# Reading an antibody interface with the TrfB repressor

The starting design was an antibody Fv that could not be placed with confidence anywhere on its target, a bacterial protein containing a TrfB transcriptional repressor domain. All structures and outcomes here came from computation, not from an assay.

Target: MSETVKSQKQTRVRCSDEQFLEAVFSSKTYAEVAEKTGQKVASTMARYSRTKKALAAKGVELPEMERKKPNRTVDNVANMAAIVERLKAYHSNT

Starting design: VH: QVQLQESGPGLVKPSQTLSLTCTVSAYSSSFFSEWNWIRQHPGKGLEWIGYILYSGYAKYNPSLKSRVTISRDTSKNQFSLKLSSVTAADTAVYYCARLDQFISSLSWGQGTTLTVSS VL: DIQMTQSPSSLSASVGDRVTITCRASQNVRKYLAWYQQKPGKVPKPLIYSASNLQSGVPSRFSGSGSGTDFTLTISSLQPEDVATYFCHQDYSDDWTFGAGTKLELK

Structure prediction before any mutation:
Amino acid sequence: MSETVKSQKQTRVRCSDEQFLEAVFSSKTYAEVAEKTGQKVASTMARYSRTKKALAAKGVELPEMERKKPNRTVDNVANMAAIVERLKAYHSNT
Amino acid sequence: QVQLQESGPGLVKPSQTLSLTCTVSAYSSSFFSEWNWIRQHPGKGLEWIGYILYSGYAKYNPSLKSRVTISRDTSKNQFSLKLSSVTAADTAVYYCARLDQFISSLSWGQGTTLTVSS
Amino acid sequence: DIQMTQSPSSLSASVGDRVTITCRASQNVRKYLAWYQQKPGKVPKPLIYSASNLQSGVPSRFSGSGSGTDFTLTISSLQPEDVATYFCHQDYSDDWTFGAGTKLELK
Repeated sequence: MSETVKSQKQTRVRCSDEQFLEAVFSSKTYAEVAEKTGQKVASTMARYSRTKKALAAKGVELPEMERKKPNRTVDNVANMAAIVERLKAYHSNT
Repeated sequence: QVQLQESGPGLVKPSQTLSLTCTVSAYSSSFFSEWNWIRQHPGKGLEWIGYILYSGYAKYNPSLKSRVTISRDTSKNQFSLKLSSVTAADTAVYYCARLDQFISSLSWGQGTTLTVSS
Repeated sequence: DIQMTQSPSSLSASVGDRVTITCRASQNVRKYLAWYQQKPGKVPKPLIYSASNLQSGVPSRFSGSGSGTDFTLTISSLQPEDVATYFCHQDYSDDWTFGAGTKLELK
């Protein structure tokens, strides 16, 4: 159909679940997701967290997002993630 | 299984704009795909040109960004490449390719040879 | 951008040999590394994704390993049909780069 797509000139940009998920699966950071959807990073982080929780209940995983930190923090983040996975394994009693 | 078919002119003169189209068929899982253009220079390696998402978001190789536009026509299951101001250095086999976002591997089209010749 | 350095640039081996090809990234690409096979006059074919996962339909003699900056493609017992050029590809950054390729020939 020949519906004209309205330009994003106003204060608010709408982002469908499909557009959001496409951005999530193609990105490594929240900043990349936000860029691809035209949304703020803070809003993106909040939506990701809610969506991840909802999908986990149905057995669907989202890609893990990295915090874009420079320098030597990459090794620390990977180590912290491994620690969290071990803790989750030990706390699966509820 | 998705199939990709490139179409384009084969020969272009220097300073003209190259225009290629990729037609996508057997299309049932477009959601989680990046739709890419990649080229292979004669006797050389591969160079990524850019991609487009279903949402219309496109990203380009910084070395080509000033000359490249990738667009899509969802009504025709097509996406297109325009490369402006071509020179002999743009002579290559041009591939369209789908990246499956779940397994991070490319499914390649058949390729189309473009020659830039005065 | 992230430079991908393959070595060797070419190699000759006999049927049955164990073949090892390496790829080094100029920056940490985690496990976002794929391997492709391209036979003469053919389109590239995916072999390995996410550093170590065998693509469906690829013979089990192919394997990939590594993470971060150093990656290896191994053919455990070379077959005649494995004569090809092999490319690595990083998709960690949105600005994708490929290795220059390793041309594998029979002795």

HC and LC mark the binder's heavy and light chains, each numbered sequentially.

## Across the CDR loops

Design 1 put HC Tyr54 to Asp and HC Phe102 to Val into the binder, and predicted affinity fell. Aromatic rings in CDR2 and CDR3 gave way to smaller side chains, but neither version had a reliable pose to explain the drop.

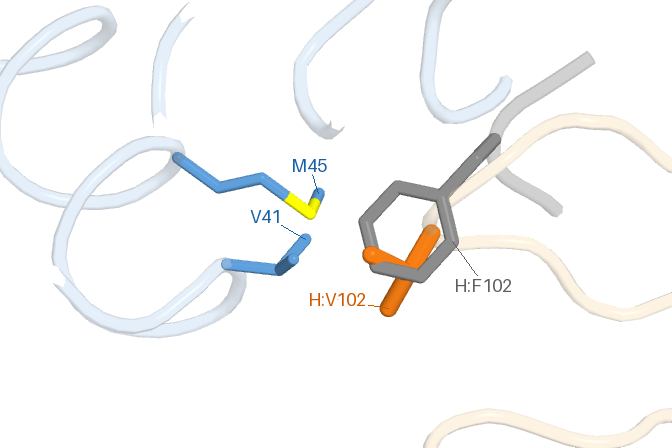
HC Phe102 to Val near target Val41 and Met45, with the old binder overlaid on the new pose; in close-ups, old side chains are gray, new ones orange and target residues blue. Each close-up shows one of several predicted models, with close polar atoms joined by dashes; the discussion ignores those that don't recur across predictions.

Design 2 took on HC Tyr57 to Arg and LC Asp94 to Val, and its modelled engagement was impaired. Both substitutions made the binder more positive, yet its placement remained uncertain.

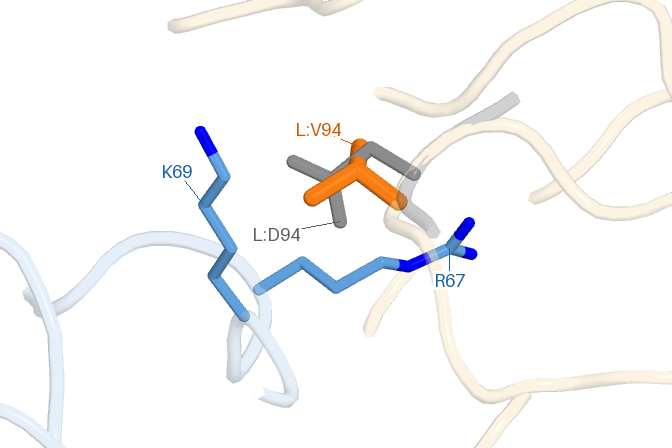
LC Asp94 to Val, overlaid on the new pose, with target Arg67 and Lys69.

In design 3, expected affinity after HC Phe32 to Val and HC Tyr57 to Lys was reduced. This also traded away ring surface and added positive charge, with no dependable contacts to interpret.

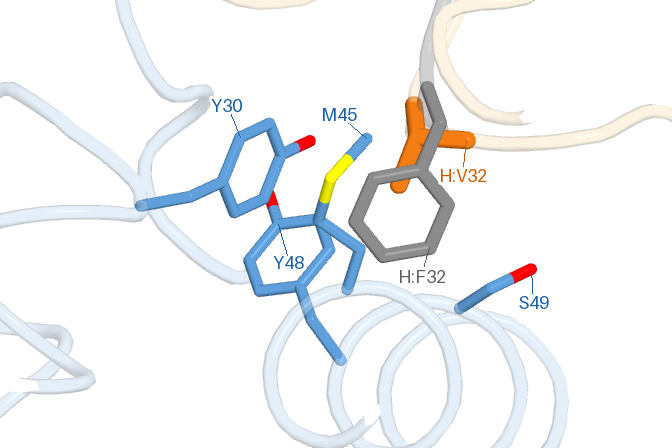
HC Phe32 to Val, overlaid on the new pose, with target Tyr30, Met45, Tyr48 and Ser49.

With HC Tyr51 to Asp and LC Tyr32 to Val, design 4 was predicted to hold the target less firmly. Each chain lost a tyrosine, which can both cover surface and hydrogen bond, but the pose was too uncertain to assign a cause.

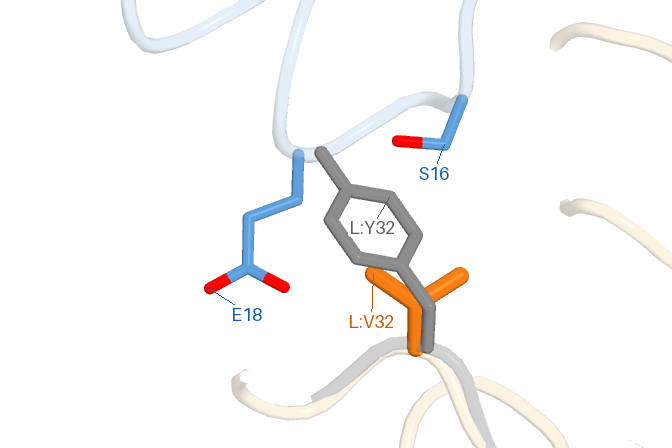
LC Tyr32 to Val, overlaid on the new pose, with target Ser16 and Glu18.

When design 5 introduced HC Leu53 to Lys and HC Tyr54 to Asn, computed affinity dropped. This stretch of CDR2 became much more polar, and the binder still found no definite site.

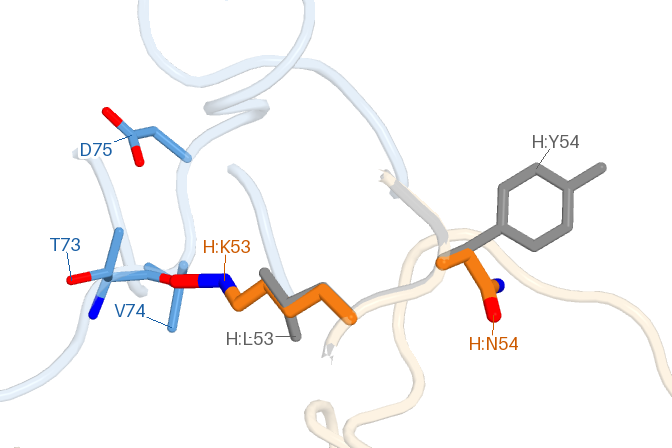
HC Leu53 to Lys and HC Tyr54 to Asn, overlaid on the new pose, with target Thr73, Val74 and Asp75.

Design 6 carried HC Leu53 to Asn and HC Phe102 to Met, and its predicted engagement weakened. Methionine kept position 102 hydrophobic, though flexible, and again no trustworthy contacts emerged. None of these substitutions was kept.

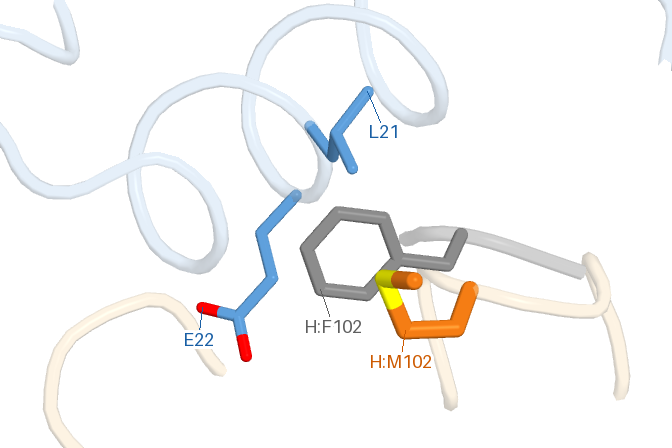
HC Phe102 to Met, overlaid on the new pose, with target Leu21 and Glu22.

## HC CDR1 and the surrounding loops

In design 7, predicted affinity after HC Ser30 to Tyr and HC Glu34 to Thr was greatly improved. The binder now had a credible pose, although HC Tyr30 made no consistent target contact and HC Thr34 only grazed target Ser26.

The interface lay largely elsewhere. HC Leu53 rested against target Glu22 and Lys36, HC Phe32 against target Phe25, and LC Tyr32 against target Lys28. Because this face of the target was rich in glutamates, removing HC Glu34 may have relieved repulsion, but the pair was never separated. Both substitutions were carried forward, making this the best design so far.

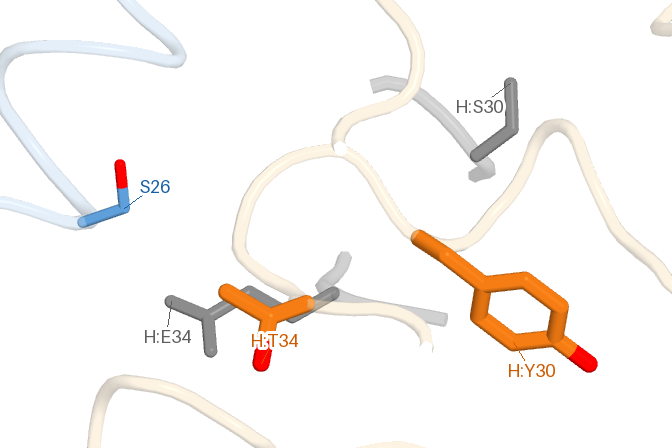
HC Glu34 to Thr and HC Ser30 to Tyr, with target Ser26.

With HC Leu53 to Tyr and LC Tyr92 to Asn, design 8 held the target far less firmly in the prediction. The pose became unreliable. The leucine had fitted against target Glu22 and Lys36, where a rigid ring may have been too bulky. LC Tyr92 had both touched and hydrogen bonded to target Glu66, which the shorter asparagine may have struggled to reach.

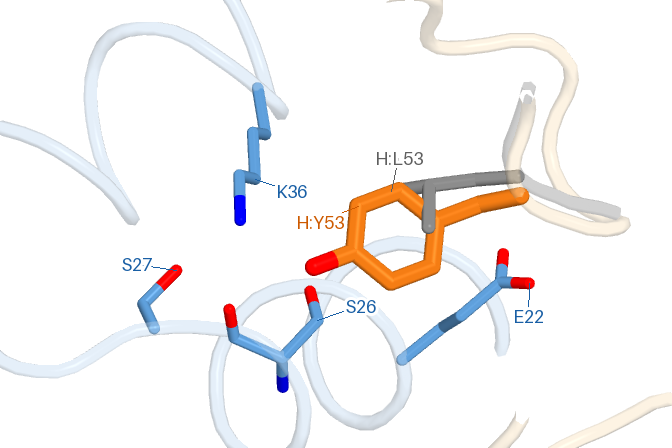
HC Leu53 to Tyr, overlaid on the earlier pose, with target Glu22, Ser26, Ser27 and Lys36.

Putting HC Phe32 to Tyr and HC Gln101 to Ile into design 9 lowered predicted affinity. The old phenylalanine had touched target Phe25, and the tyrosine reached target Leu21 and Glu22 as well. HC Ile101 kept the glutamine's contact with target Ser26 and added Phe25. The pose shifted, and these broader contacts did not account for the decline. Touching more residues need not mean fitting better.

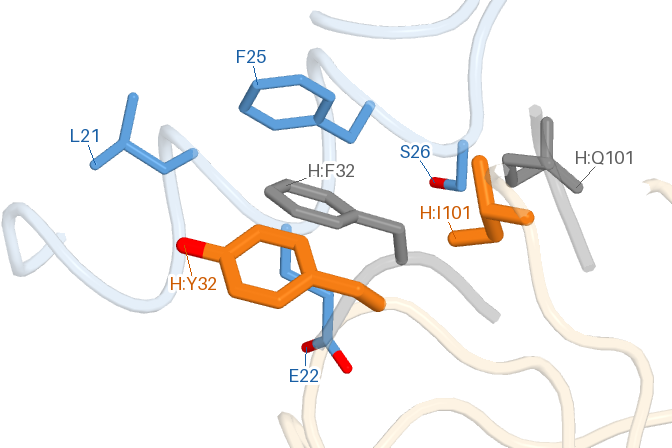
HC Gln101 to Ile and HC Phe32 to Tyr, with target Leu21, Glu22, Phe25 and Ser26.

## HC CDR2 with HC CDR3 and the light chain

Design 10 took on HC Tyr54 to Asp and LC Tyr32 to Glu, and its expected engagement was severely impaired. It no longer settled on a clear site. HC Tyr54 had made a backbone hydrogen bond to target Glu22, so an aspartate there could have set acid against acid. LC Tyr32 had lain against target Lys28, and a glutamate, though opposite in charge to lysine, offered no ring to cover its hydrocarbon stem.

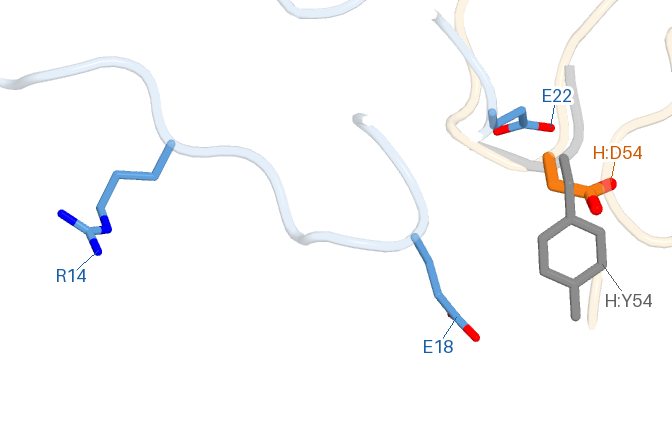
HC Tyr54 to Asp, with target Arg14, Glu18 and Glu22.

In design 11, modelled affinity after HC Tyr57 to Phe and HC Gln101 to Asn was improved. HC Phe57 gave up the tyrosine's hydrogen bond to target Glu35 but stayed against Glu35 and Lys36, suggesting that the ring mattered more than the hydroxyl. The shorter amide of HC Asn101 touched target Phe25 as well as Ser26. The gain came even though LC Asp94 moved close to the like-charged target Glu35. This became the best design so far, and both substitutions stayed.

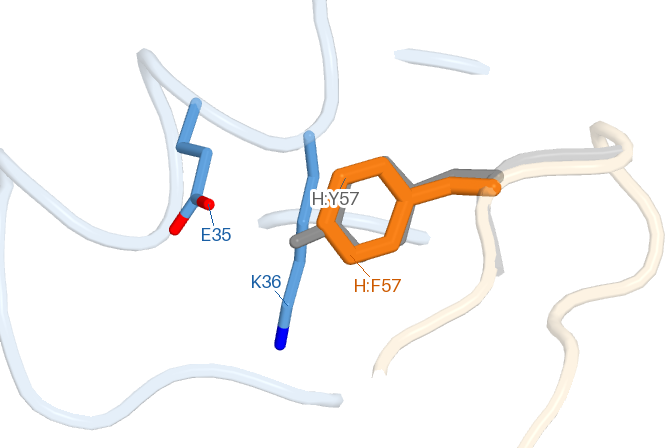
HC Tyr57 to Phe, with target Glu35 and Lys36.

With HC Phe57 to Tyr and HC Asn101 to Gly, design 12 was computed to hold the target much less firmly. The hydrogen bond to target Glu35 returned, and LC Asp94 moved away from that acid as the pose shifted. HC Gly101, however, lost target Ser26 and scarcely reached Phe25. Since design 7 had tolerated HC Tyr57, the glycine was the likelier cause, perhaps by leaving a gap or loosening CDR3.

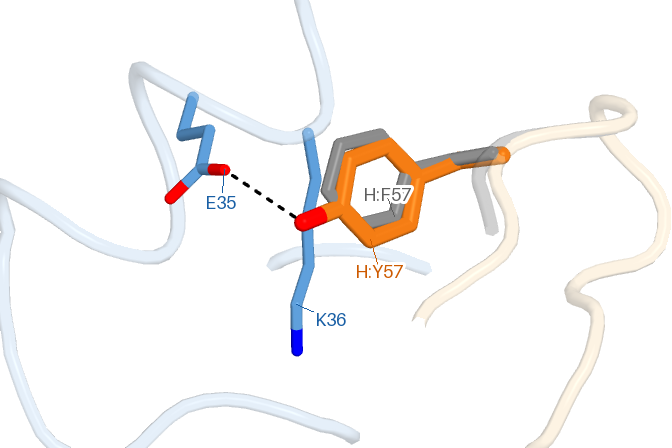
HC Phe57 to Tyr, with target Glu35 and Lys36.

When HC Leu53 to Phe and HC Ser55 to Ala went into design 13, predicted affinity fell sharply. HC Phe53 kept the leucine's contacts with target Glu22 and Lys36. HC Ala55 still touched target Gln19 but lost the serine's side-chain and backbone hydrogen bonds to Glu22. The pose moved, and a new salt bridge from HC Lys59 to target Glu35 did not compensate. A hydroxyl suits a carboxylate, so its loss plausibly hurt, though the larger ring may have too.

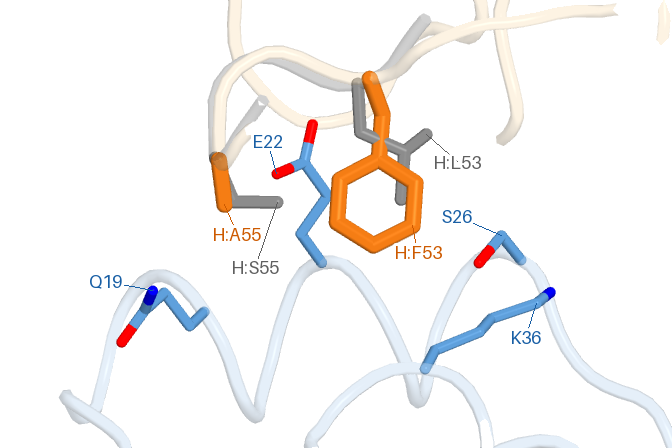
HC Leu53 to Phe and HC Ser55 to Ala, with target Gln19, Glu22, Ser26 and Lys36.

Design 14 combined HC Leu53 to Phe with HC Tyr54 to Val, and its modelled engagement was greatly impaired. HC Phe53 added target Ser26 to the leucine's contacts, but HC Val54 only brushed target Glu22. The backbone hydrogen bonds from HC positions 54 and 55 to that glutamate vanished. Side chains can steer backbone contacts, and either substitution may have distorted the loop. The loss came despite LC Tyr92 gaining a backbone hydrogen bond to target Lys28 and LC Asp94 leaving target Glu32 and Glu35.

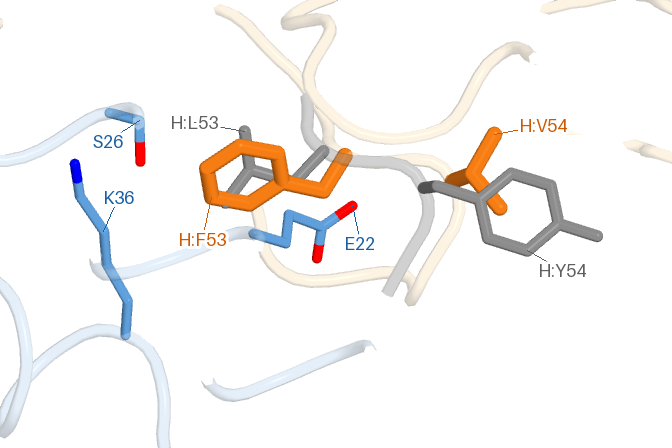
HC Leu53 to Phe and HC Tyr54 to Val, overlaid on the new pose, with target Glu22, Ser26 and Lys36.

In design 15, expected affinity after HC Leu53 to Phe and LC Tyr32 to Lys was much reduced. No reliable pose remained. Lysine replaced a ring that had rested on target Lys28, probably bringing positive charges together. Every design with a ring at HC position 53 had also fared badly, hinting at limited room by target Glu22 and Lys36, though each carried a second substitution.

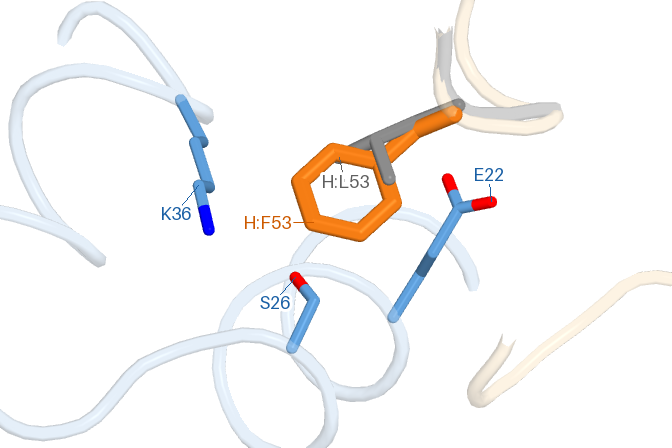
HC Leu53 to Phe, overlaid on the earlier pose, with target Glu22, Ser26 and Lys36.

With HC Leu53 to Asn and LC Tyr92 to Glu, design 16 had a far weaker predicted hold on the target. HC Asn53 kept target Glu22 but lost Lys36, so shape and hydrophobicity may have mattered there as well as size. LC Tyr92 had spanned target Lys28 and Glu66 and hydrogen bonded to the latter. The glutamate made only a glancing contact with Lys28 and lost Glu66, which it would be expected to repel. The pose shifted, with LC Asp94 leaving target Glu35.

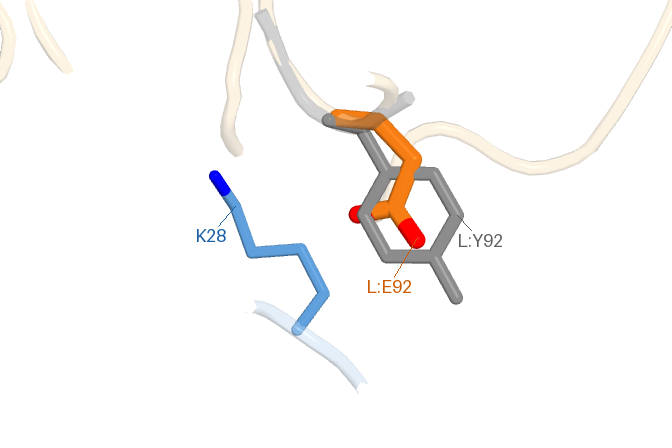
LC Tyr92 to Glu, overlaid on the new pose, with target Lys28.

Putting HC Tyr54 to Asp and HC Phe57 to Lys into design 17 cut predicted affinity steeply. The binder's placement became uncertain. Aspartate again took a position that had bonded to target Glu22. Lysine could in principle pair with target Glu35, but it gave up the ring's flat surface and put positive charge near target Lys36. Design 11 remained the best design so far.

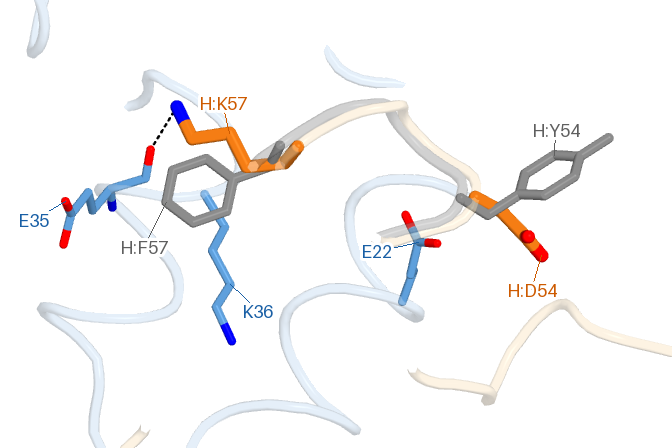
HC Phe57 to Lys and HC Tyr54 to Asp, with target Glu22, Glu35 and Lys36.

## HC CDR1, residues 29 to 31

Design 18 took on HC Ser29 to Ile and HC Phe31 to Ile, and its predicted engagement was enhanced. HC Ile29, like the serine, had no lasting target contact, while HC Ile31 kept the phenylalanine's contacts with target Glu18 and Glu22. The difference appeared at the residue between them: as the pose shifted, HC Tyr30 came to lie against target Glu18 and hydrogen bond to it. The isoleucines may have repositioned the loop, though neither could be credited alone. Both were kept.

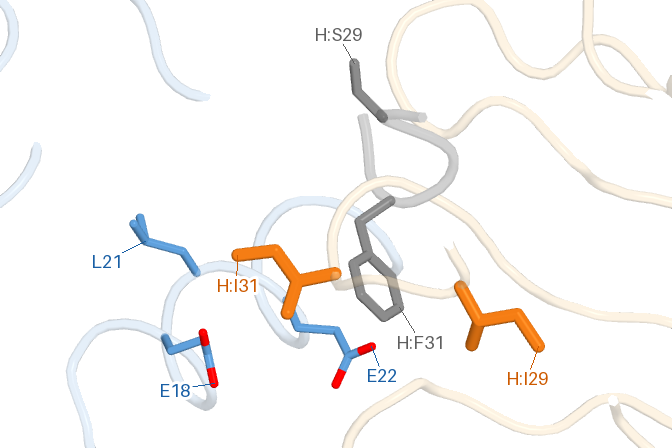
HC Phe31 to Ile and HC Ser29 to Ile, with target Glu18, Leu21 and Glu22.

## The interface as a whole

Design 18 was the best overall, with a confidently modelled interface and far stronger predicted binding than the start. It carried Ile29, Tyr30, Ile31, Thr34, Phe57 and Asn101, all on HC.

Final design: VH: QVQLQESGPGLVKPSQTLSLTCTVSAYSIYIFSTWNWIRQHPGKGLEWIGYILYSGFAKYNPSLKSRVTISRDTSKNQFSLKLSSVTAADTAVYYCARLDNFISSLSWGQGTTLTVSS VL: DIQMTQSPSSLSASVGDRVTITCRASQNVRKYLAWYQQKPGKVPKPLIYSASNLQSGVPSRFSGSGSGTDFTLTISSLQPEDVATYFCHQDYSDDWTFGAGTKLELK

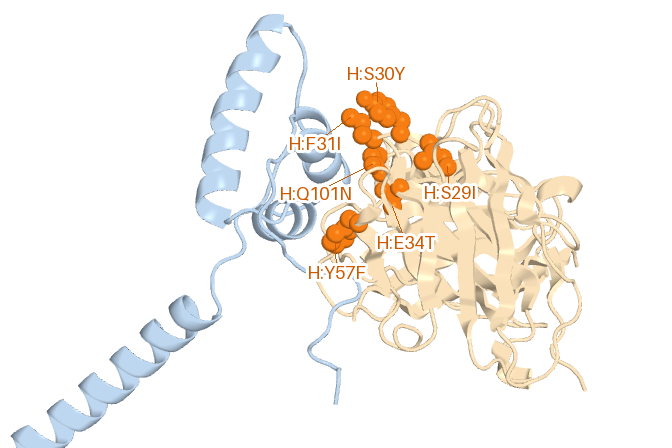
The final complex, with the target pale blue, the binder pale orange and side chains that differ from the start as orange spheres.

The predictions favored a binder that covered the target's helical surface from Glu18 to Lys36 and reached its loop residues Lys28 and Glu66. Target Glu22 was central, taking hydrogen bonds from the HC Tyr54 backbone and from HC Ser55. Around it, the preferred side chains were a medium-sized aliphatic at HC Leu53, a hydrophobic group at HC Ile31, and a hydroxyl-bearing ring at HC Tyr30 for target Glu18.

Target Phe25 was met by HC Phe32, HC Phe102 and the compact amide of HC Asn101. Target Lys36 lay against HC Leu53 and Phe57, hydrogen bonded to HC Tyr51 and formed a salt bridge with LC Asp94. At the loops, the predictions favored rings at LC Tyr32 and Tyr92, supported by a backbone hydrogen bond from LC Asp91 to target Lys28 and a salt bridge from LC Arg30 to target Glu66.

Since substitutions always came in pairs, the cautions are inferences. The predictions argued against acids at HC positions 34 and 54, rings or polar side chains at HC 53, losing the HC Ser55 hydroxyl, and glycine at HC 101. Above all, although this surface was highly charged, they favored keeping the aromatic rings at HC 54, HC 57, LC 32 and LC 92 over replacing them with charges.